Antibody variants against NusA

The target is the probable transcription termination protein NusA from Halococcus morrhuae. Its site consists of two helical stretches and their adjoining loops, mixing charged and nonpolar side chains.

Target sequence: MRVTLSDTALRHIALFEDVTGASAVDCLVDDDRVCFLVATGEMSDAIGPDGTTVEQVEERLDKRVSLVENADTAELFVANALAPAVVHNVTISENASTVAYAEVDRADTGVAIGRDGETIETARRLAERQFDIDDIELA

Starting antibody Fv: VH: EVQLVQSGAEVKKPGSSVKVSCKASGYTFSRYNIGWVRQAPGQGLEWMGYIIPILGLTDYAQKFQGRVTITADESTTTAYMELSGLTSDDTAVYYCAREYVGSGFDYWGQGTTVTVSS VL: EIVLTQSPDFQSVTPKEKVTITCRASQRIGEYLHWYQQKPDQPPKLLIKYAWQSISGVPSRFSGSGSGTDFTLTINGLEAEDAGTYYCQQTYETPYTFGPGTKVDIK

Predicted structure:
Amino acid sequence: MRVTLSDTALRHIALFEDVTGASAVDCLVDDDRVCFLVATGEMSDAIGPDGTTVEQVEERLDKRVSLVENADTAELFVANALAPAVVHNVTISENASTVAYAEVDRADTGVAIGRDGETIETARRLAERQFDIDDIELA
Amino acid sequence: EVQLVQSGAEVKKPGSSVKVSCKASGYTFSRYNIGWVRQAPGQGLEWMGYIIPILGLTDYAQKFQGRVTITADESTTTAYMELSGLTSDDTAVYYCAREYVGSGFDYWGQGTTVTVSS
Amino acid sequence: EIVLTQSPDFQSVTPKEKVTITCRASQRIGEYLHWYQQKPDQPPKLLIKYAWQSISGVPSRFSGSGSGTDFTLTINGLEAEDAGTYYCQQTYETPYTFGPGTKVDIK
């Protein structure tokens, strides 16, 4: 674990792991939503049949829940964080700052941004925490 | 068998400090938080704070911030609560209790009576 | 800080009857609510965790329900040994807080 977790994030992770049987390596907590960074290979356990397991987590937290699958490389991580948008390529540029350029299918730009920008902002927060990426730009 | 055994009763003067110990046994110490809850005579339960032993992460109720220090020693599986600047309002029974993060306090110490009198 | 209130403050109940204790939170707390029983000169004992989940060794006459802001502990068929004070507690956020307690006596 490379990030510092708040007391609230730890409580939500514990509940998530109890309900789903999957592991979370990070948790972003906002007023009306929670995002779990799920251990690689464990997304199907977290989601459950027809999404019923993640729905139980939402009921118990009384918050909307989103899930992002962890990855070993920054490029795959950024693509996972923008799912379900189709990402054709991710390029990491390191100049004055570290920026990930995600080539997203034109039909999926809105999906990658998400409602009120929630998806792209969540992706940026997780990428910064896990890989020290300063920003994500959609190409 | 999970047990939490606390140090004995204490009588303290106003302005002094008290340090209560809580010896844990029968479980993996680092997997559970240790919280401290007090109860004044005839009153309800008041959470003071807790510690996650392996990380040393603490959180305190605002009322006690600056006066309370909660620590843990994994080598002896013992948690400590120190409360400074005691007044008669601090007369209470002090409990340690363990929780799996956020799941409620499933095992409690026997309590330590602290009496603050001049 | 999340305030919990309980109702009633006190109940005197005939054995075998149903006891209902309510707990209300000042904000939504999901199911992060737990119930404790405390007898005189004893530490509290956990009865129900996460609003409704049973605890091994706790009699089945104890049940919990609710989510969000309104929670209920039910004792279905009160026994003499159930006399004591009952507290709700939230763990949604720190500081953890307890309700003020409901004292239950045997009539």

Numbering is sequential along each chain, and antibody residues are marked heavy or light. All structures and outcomes here are computed, with a prediction of the interface, not an experiment, deciding each ranking. Each round edits the parent sequence, meaning the best design so far, and is compared with it.

1. What does heavy D59Q do, given that this CDR-H2 aspartate lies near the like charge of target Asp7? Result: The variant ranks higher and becomes the parent sequence. Heavy Gln59 only grazes Asp7, so the gain probably reflects relief of repulsion. Light Gln53 also gains a hydrogen bond to target Arg60.

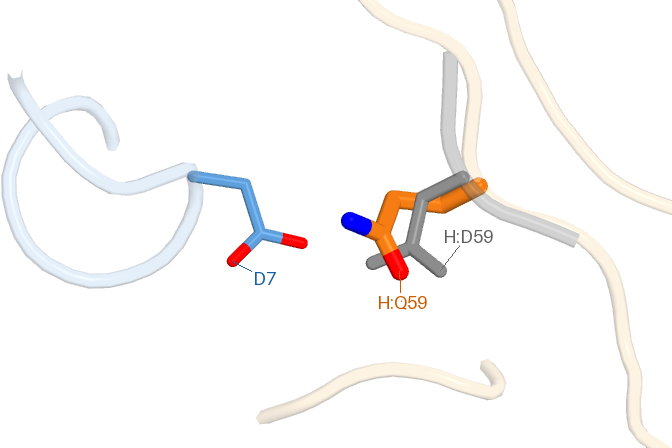
Heavy D59Q beside target Asp7, with the old side chain gray, the new one orange and target residues blue. Dashes in these pictures mark polar contacts in a single prediction; the description keeps to bonds found in a majority of the models.

2. How does light T91G fare in CDR-L3, where the threonine's backbone hydrogen-bonds to target Arg11? Result: It ranks far lower and is dropped. No reliable pose emerges, so contacts cannot explain the loss, though glycine may loosen the loop that meets Arg11.

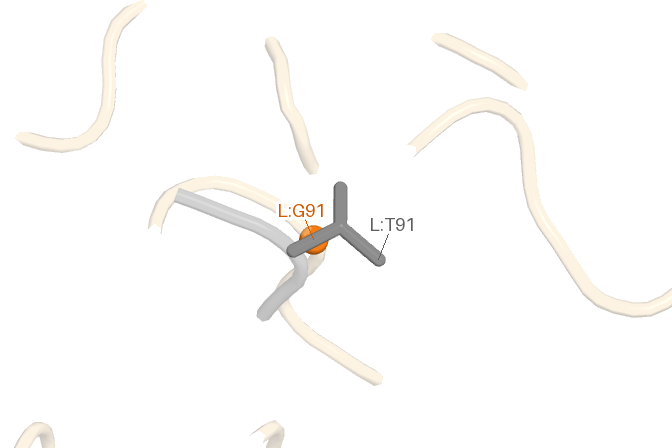
Light T91G, with no target residue near enough to draw.

3. Light Glu31 in CDR-L1 meets target Arg60 through packing, a salt bridge and a hydrogen bond between backbones. What follows from light E31G? Result: The edit underperforms heavily in silico, and the parent sequence stays. Of those contacts, only the backbone bond survives. New ones form with target Glu17 and Asp18, while heavy Tyr50 loses its hydrogen bond to target Arg11, light Tyr96 its packing there, and heavy Leu55 its packing on target Leu10. A more flexible loop may let the antibody shift.

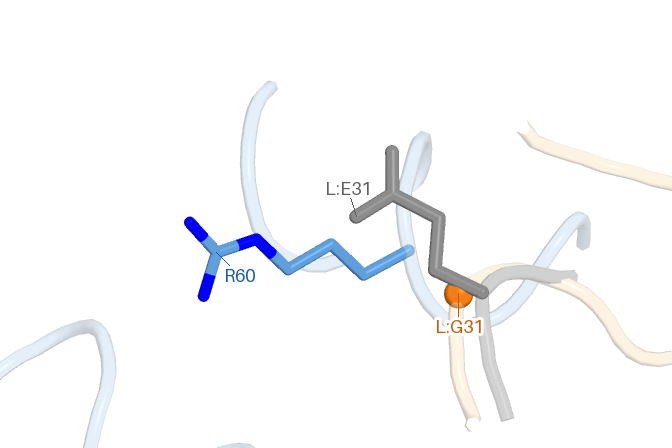
Light E31G beside target Arg60.

4. What happens with heavy G102N + light Y92E? The CDR-H3 glycine grazes target Arg11, and the CDR-L3 tyrosine's backbone hydrogen-bonds to it. Result: The pair ranks far lower and is discarded. The model cannot place this antibody with confidence. Either edit might disturb the loops around Arg11, and their effects cannot be separated.

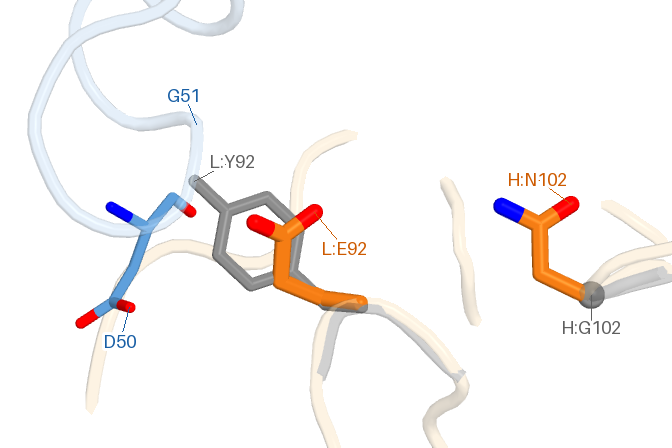
Heavy G102N + light Y92E, with the old binder laid onto the new pose and target Asp50 and Gly51 drawn.

5. Light Tyr96 in CDR-L3 rests against target Arg11. How does light Y96E compare? Result: It falls far down the ranking and is not kept. The pose is uncertain, but the loss suggests that an opposite charge cannot substitute for the aromatic surface beside this arginine.

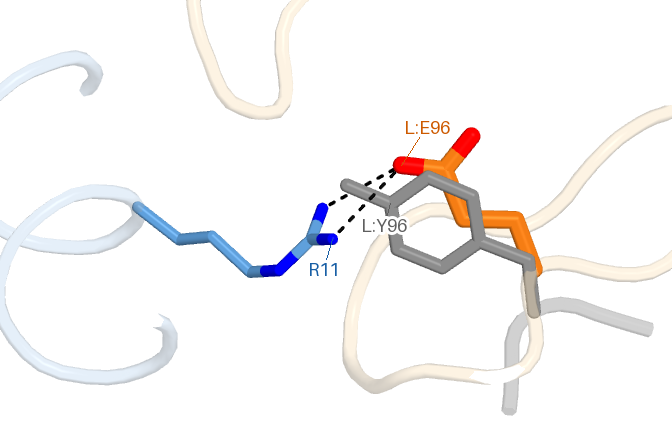
Light Y96E beside target Arg11.

6. What does light E31W do in place of the glutamate that packs and pairs with target Arg60? Result: The parent sequence far outperforms it in silico and is retained. There is no dependable pose to inspect; tryptophan may be too bulky here.

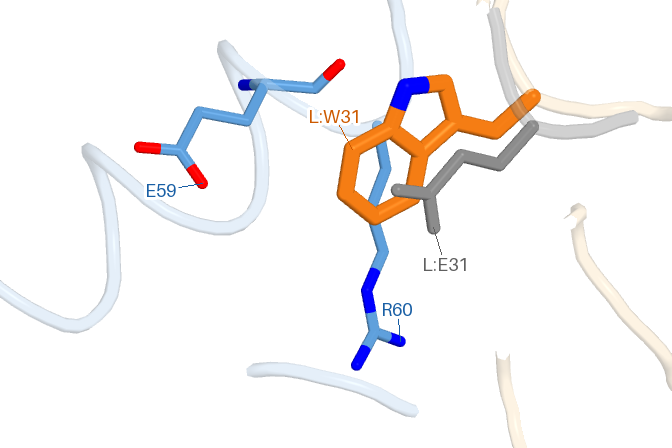
Light E31W beside target Glu59 and Arg60.

7. How does heavy L57R + light E31S fare? The CDR-H2 leucine has no consistent target contact, while the glutamate engages target Arg60. Result: This pair ranks far higher and becomes the parent sequence. Heavy Arg57 forms a salt bridge with target Asp7 and a hydrogen bond to the backbone of target Leu5. Heavy Gln59 now hydrogen-bonds to Asp7, though heavy Leu55 leaves target Leu10. Light Ser31 gives up the salt bridge but keeps the packing and backbone bond with Arg60. The new arginine plausibly drives the gain, but neither edit is tested alone.

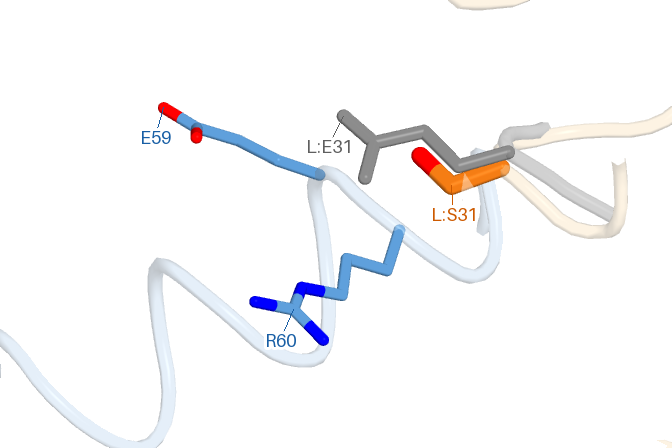
Light E31S beside target Glu59 and Arg60.

8. In CDR-L2, light Tyr50 lies against target Leu15, and light Trp52 against target Arg60. What comes of light Y50L + W52S? Result: The ranking is about level, so the parent sequence stays. Light Ser52 only brushes Arg60, and light Gln53 loses its bond to it. The backbone of light Leu50 now hydrogen-bonds to Arg60, and light Tyr32 to the backbone of target His12, perhaps offsetting the losses.

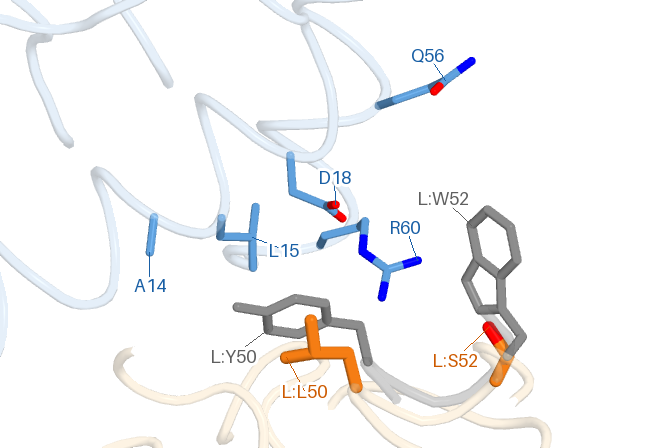
Light Y50L + W52S with target Ala14, Leu15, Asp18, Gln56 and Arg60.

9. What about light R28H + W52Q, where the CDR-L1 arginine forms a salt bridge with target Asp62 and the tryptophan leans on target Arg60? Result: Little changes in rank, and neither edit is kept. Both new side chains make only glancing contact with those partners, and light Gln53 loses its bond to Arg60. These contacts appear dispensable.

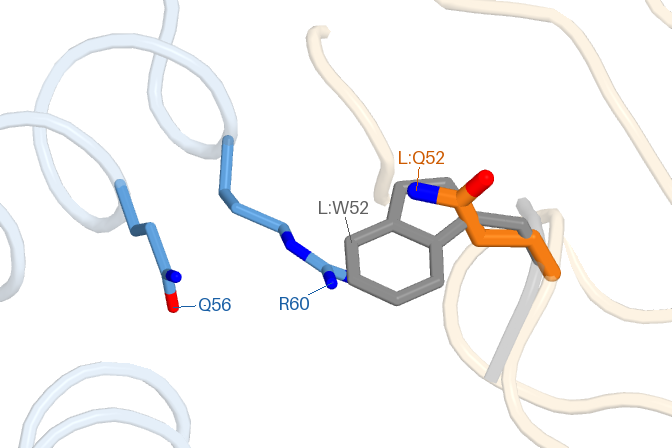
Light W52Q beside target Gln56 and Arg60.

10. Heavy Arg57 bonds to target Asp7 and the backbone of target Leu5. What does heavy R57D do? Result: It underperforms sharply in silico and is dropped. Heavy Asp57 finds no stable partner. Nearby heavy residues gain packing, but heavy Gln59 loses its bond to Asp7, and light-chain contacts with target Arg11 and Arg60 also go. Trading attraction to Asp7 for repulsion is the likely cause.

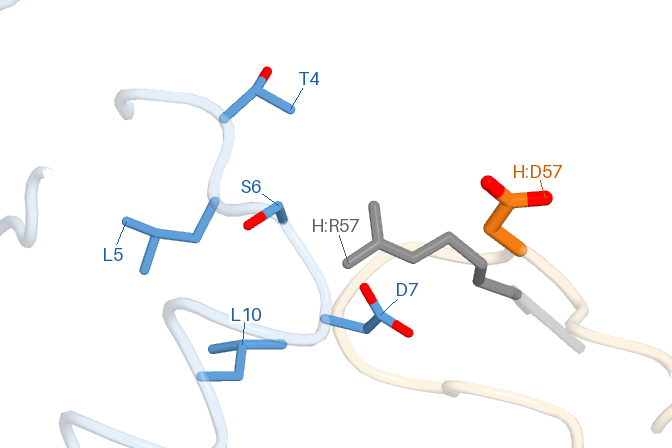
Heavy R57D with target Thr4, Leu5, Ser6, Asp7 and Leu10.

11. How does heavy V101Y + light W52D compare? The CDR-H3 valine sits against target Leu10 and Arg11, and the tryptophan against target Arg60. Result: The variant outperforms the parent sequence in silico by a wide margin and replaces it. Heavy Tyr101 packs against Leu10, and light Asp52 forms a salt bridge with Arg60. That arginine gains a hydrogen bond with the backbone of light Tyr50 and loses one with light Gln53. Broader nonpolar contact, charge pairing or both could account for the gain.

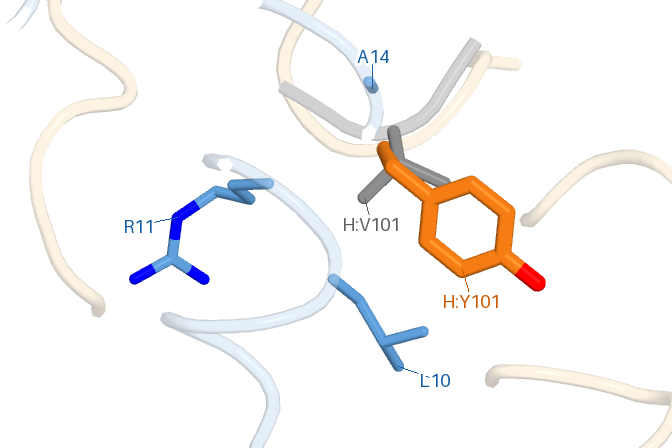
Heavy V101Y beside target Leu10, Arg11 and Ala14.

12. Light Glu93 in CDR-L3 just brushes target Arg11. What follows from light E93Y? Result: It ranks about the same and is not carried forward. Light Tyr93 scarcely reaches Arg11 either, suggesting a peripheral position. Light Tyr92 gains contacts with target His12 and Leu61, without evident benefit.

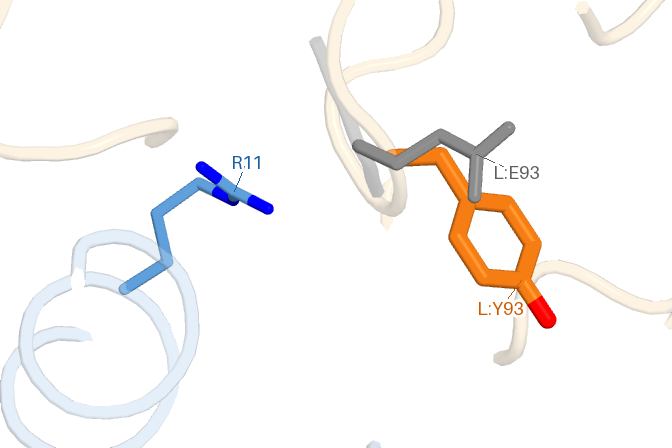
Light E93Y beside target Arg11.

13. What does heavy Y50R do in CDR-H2, where the tyrosine packs against target Asp7 and hydrogen-bonds to both it and target Arg11? Result: The design ranks far lower, leaving the parent sequence in place. Heavy Arg50 pairs with Asp7 but sits near the like charge of Arg11. Heavy Arg57 and Gln59 lose their bonds to the target, although heavy Ile52 and Leu55 gain packing. Repulsion and competition for Asp7 probably outweigh the new salt bridge.

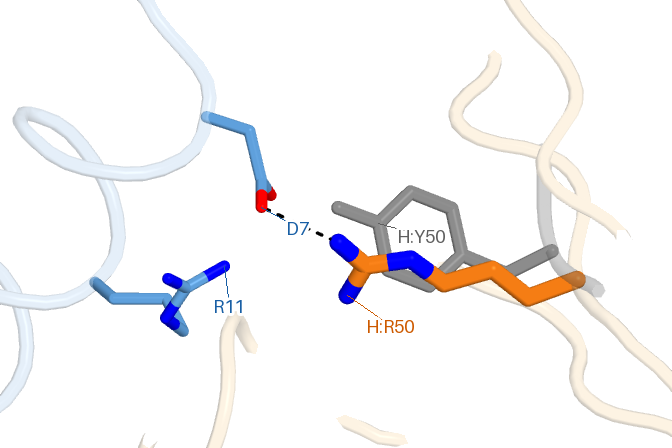
Heavy Y50R beside target Asp7 and Arg11.

14. Light Gln53 in CDR-L2 now hydrogen-bonds to target Asp18. How does light Q53Y fare? Result: The two designs rank roughly alike, and the parent sequence stays. Light Tyr53 lies against target Asp18 and Arg60 and hydrogen-bonds to target Gln56, apparently an even trade.

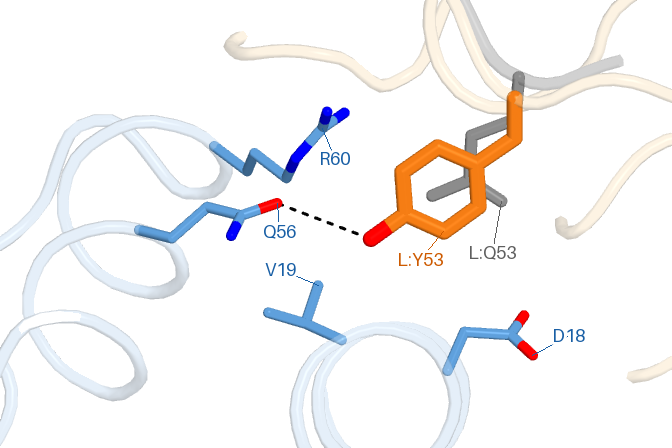
Light Q53Y with target Asp18, Val19, Gln56 and Arg60.

The best design overall comes from round 11 and carries heavy L57R + D59Q + V101Y and light E31S + W52D. It ranks far higher than the start, and its interface is predicted with confidence.

Final sequence: VH: EVQLVQSGAEVKKPGSSVKVSCKASGYTFSRYNIGWVRQAPGQGLEWMGYIIPILGRTQYAQKFQGRVTITADESTTTAYMELSGLTSDDTAVYYCAREYYGSGFDYWGQGTTVTVSS VL: EIVLTQSPDFQSVTPKEKVTITCRASQRIGSYLHWYQQKPDQPPKLLIKYADQSISGVPSRFSGSGSGTDFTLTINGLEAEDAGTYYCQQTYETPYTFGPGTKVDIK

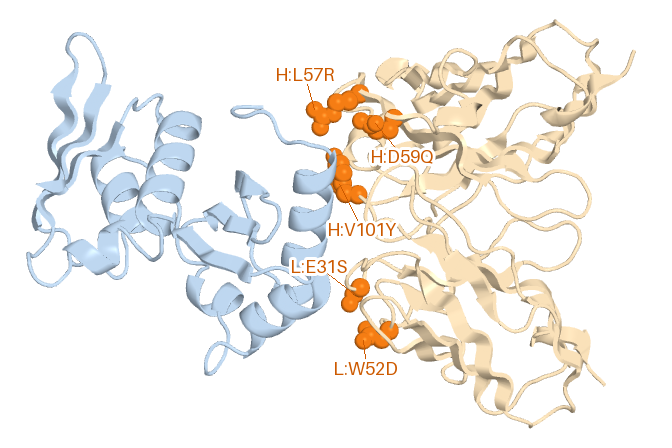
The whole final complex, with the target pale blue, the antibody pale orange and side chains that differ from the start as orange spheres.

Around target Asp7, the predictions favor arginine at heavy 57, neutral glutamine at heavy 59, and tyrosine at heavy 50, which also reaches target Arg11. Arg11 is further held by the ring of light Tyr96 and the backbones of light Thr91 and Tyr92. Light Tyr32, never varied, spans target Arg11, His12, Leu15 and Leu61. Near target Arg60, the favored design has a small polar serine at light 31 and an acid at light 52, while an aromatic ring at heavy 101 covers target Leu10; each of these three is supported only as part of a pair.

Light positions 28, 50, 53 and 93 tolerate the replacements tried. The predictions disfavor aspartate at heavy 57 or 59, arginine at heavy 50, glycine or tryptophan at light 31, glycine at light 91, glutamate at light 96, and the combination heavy G102N + light Y92E.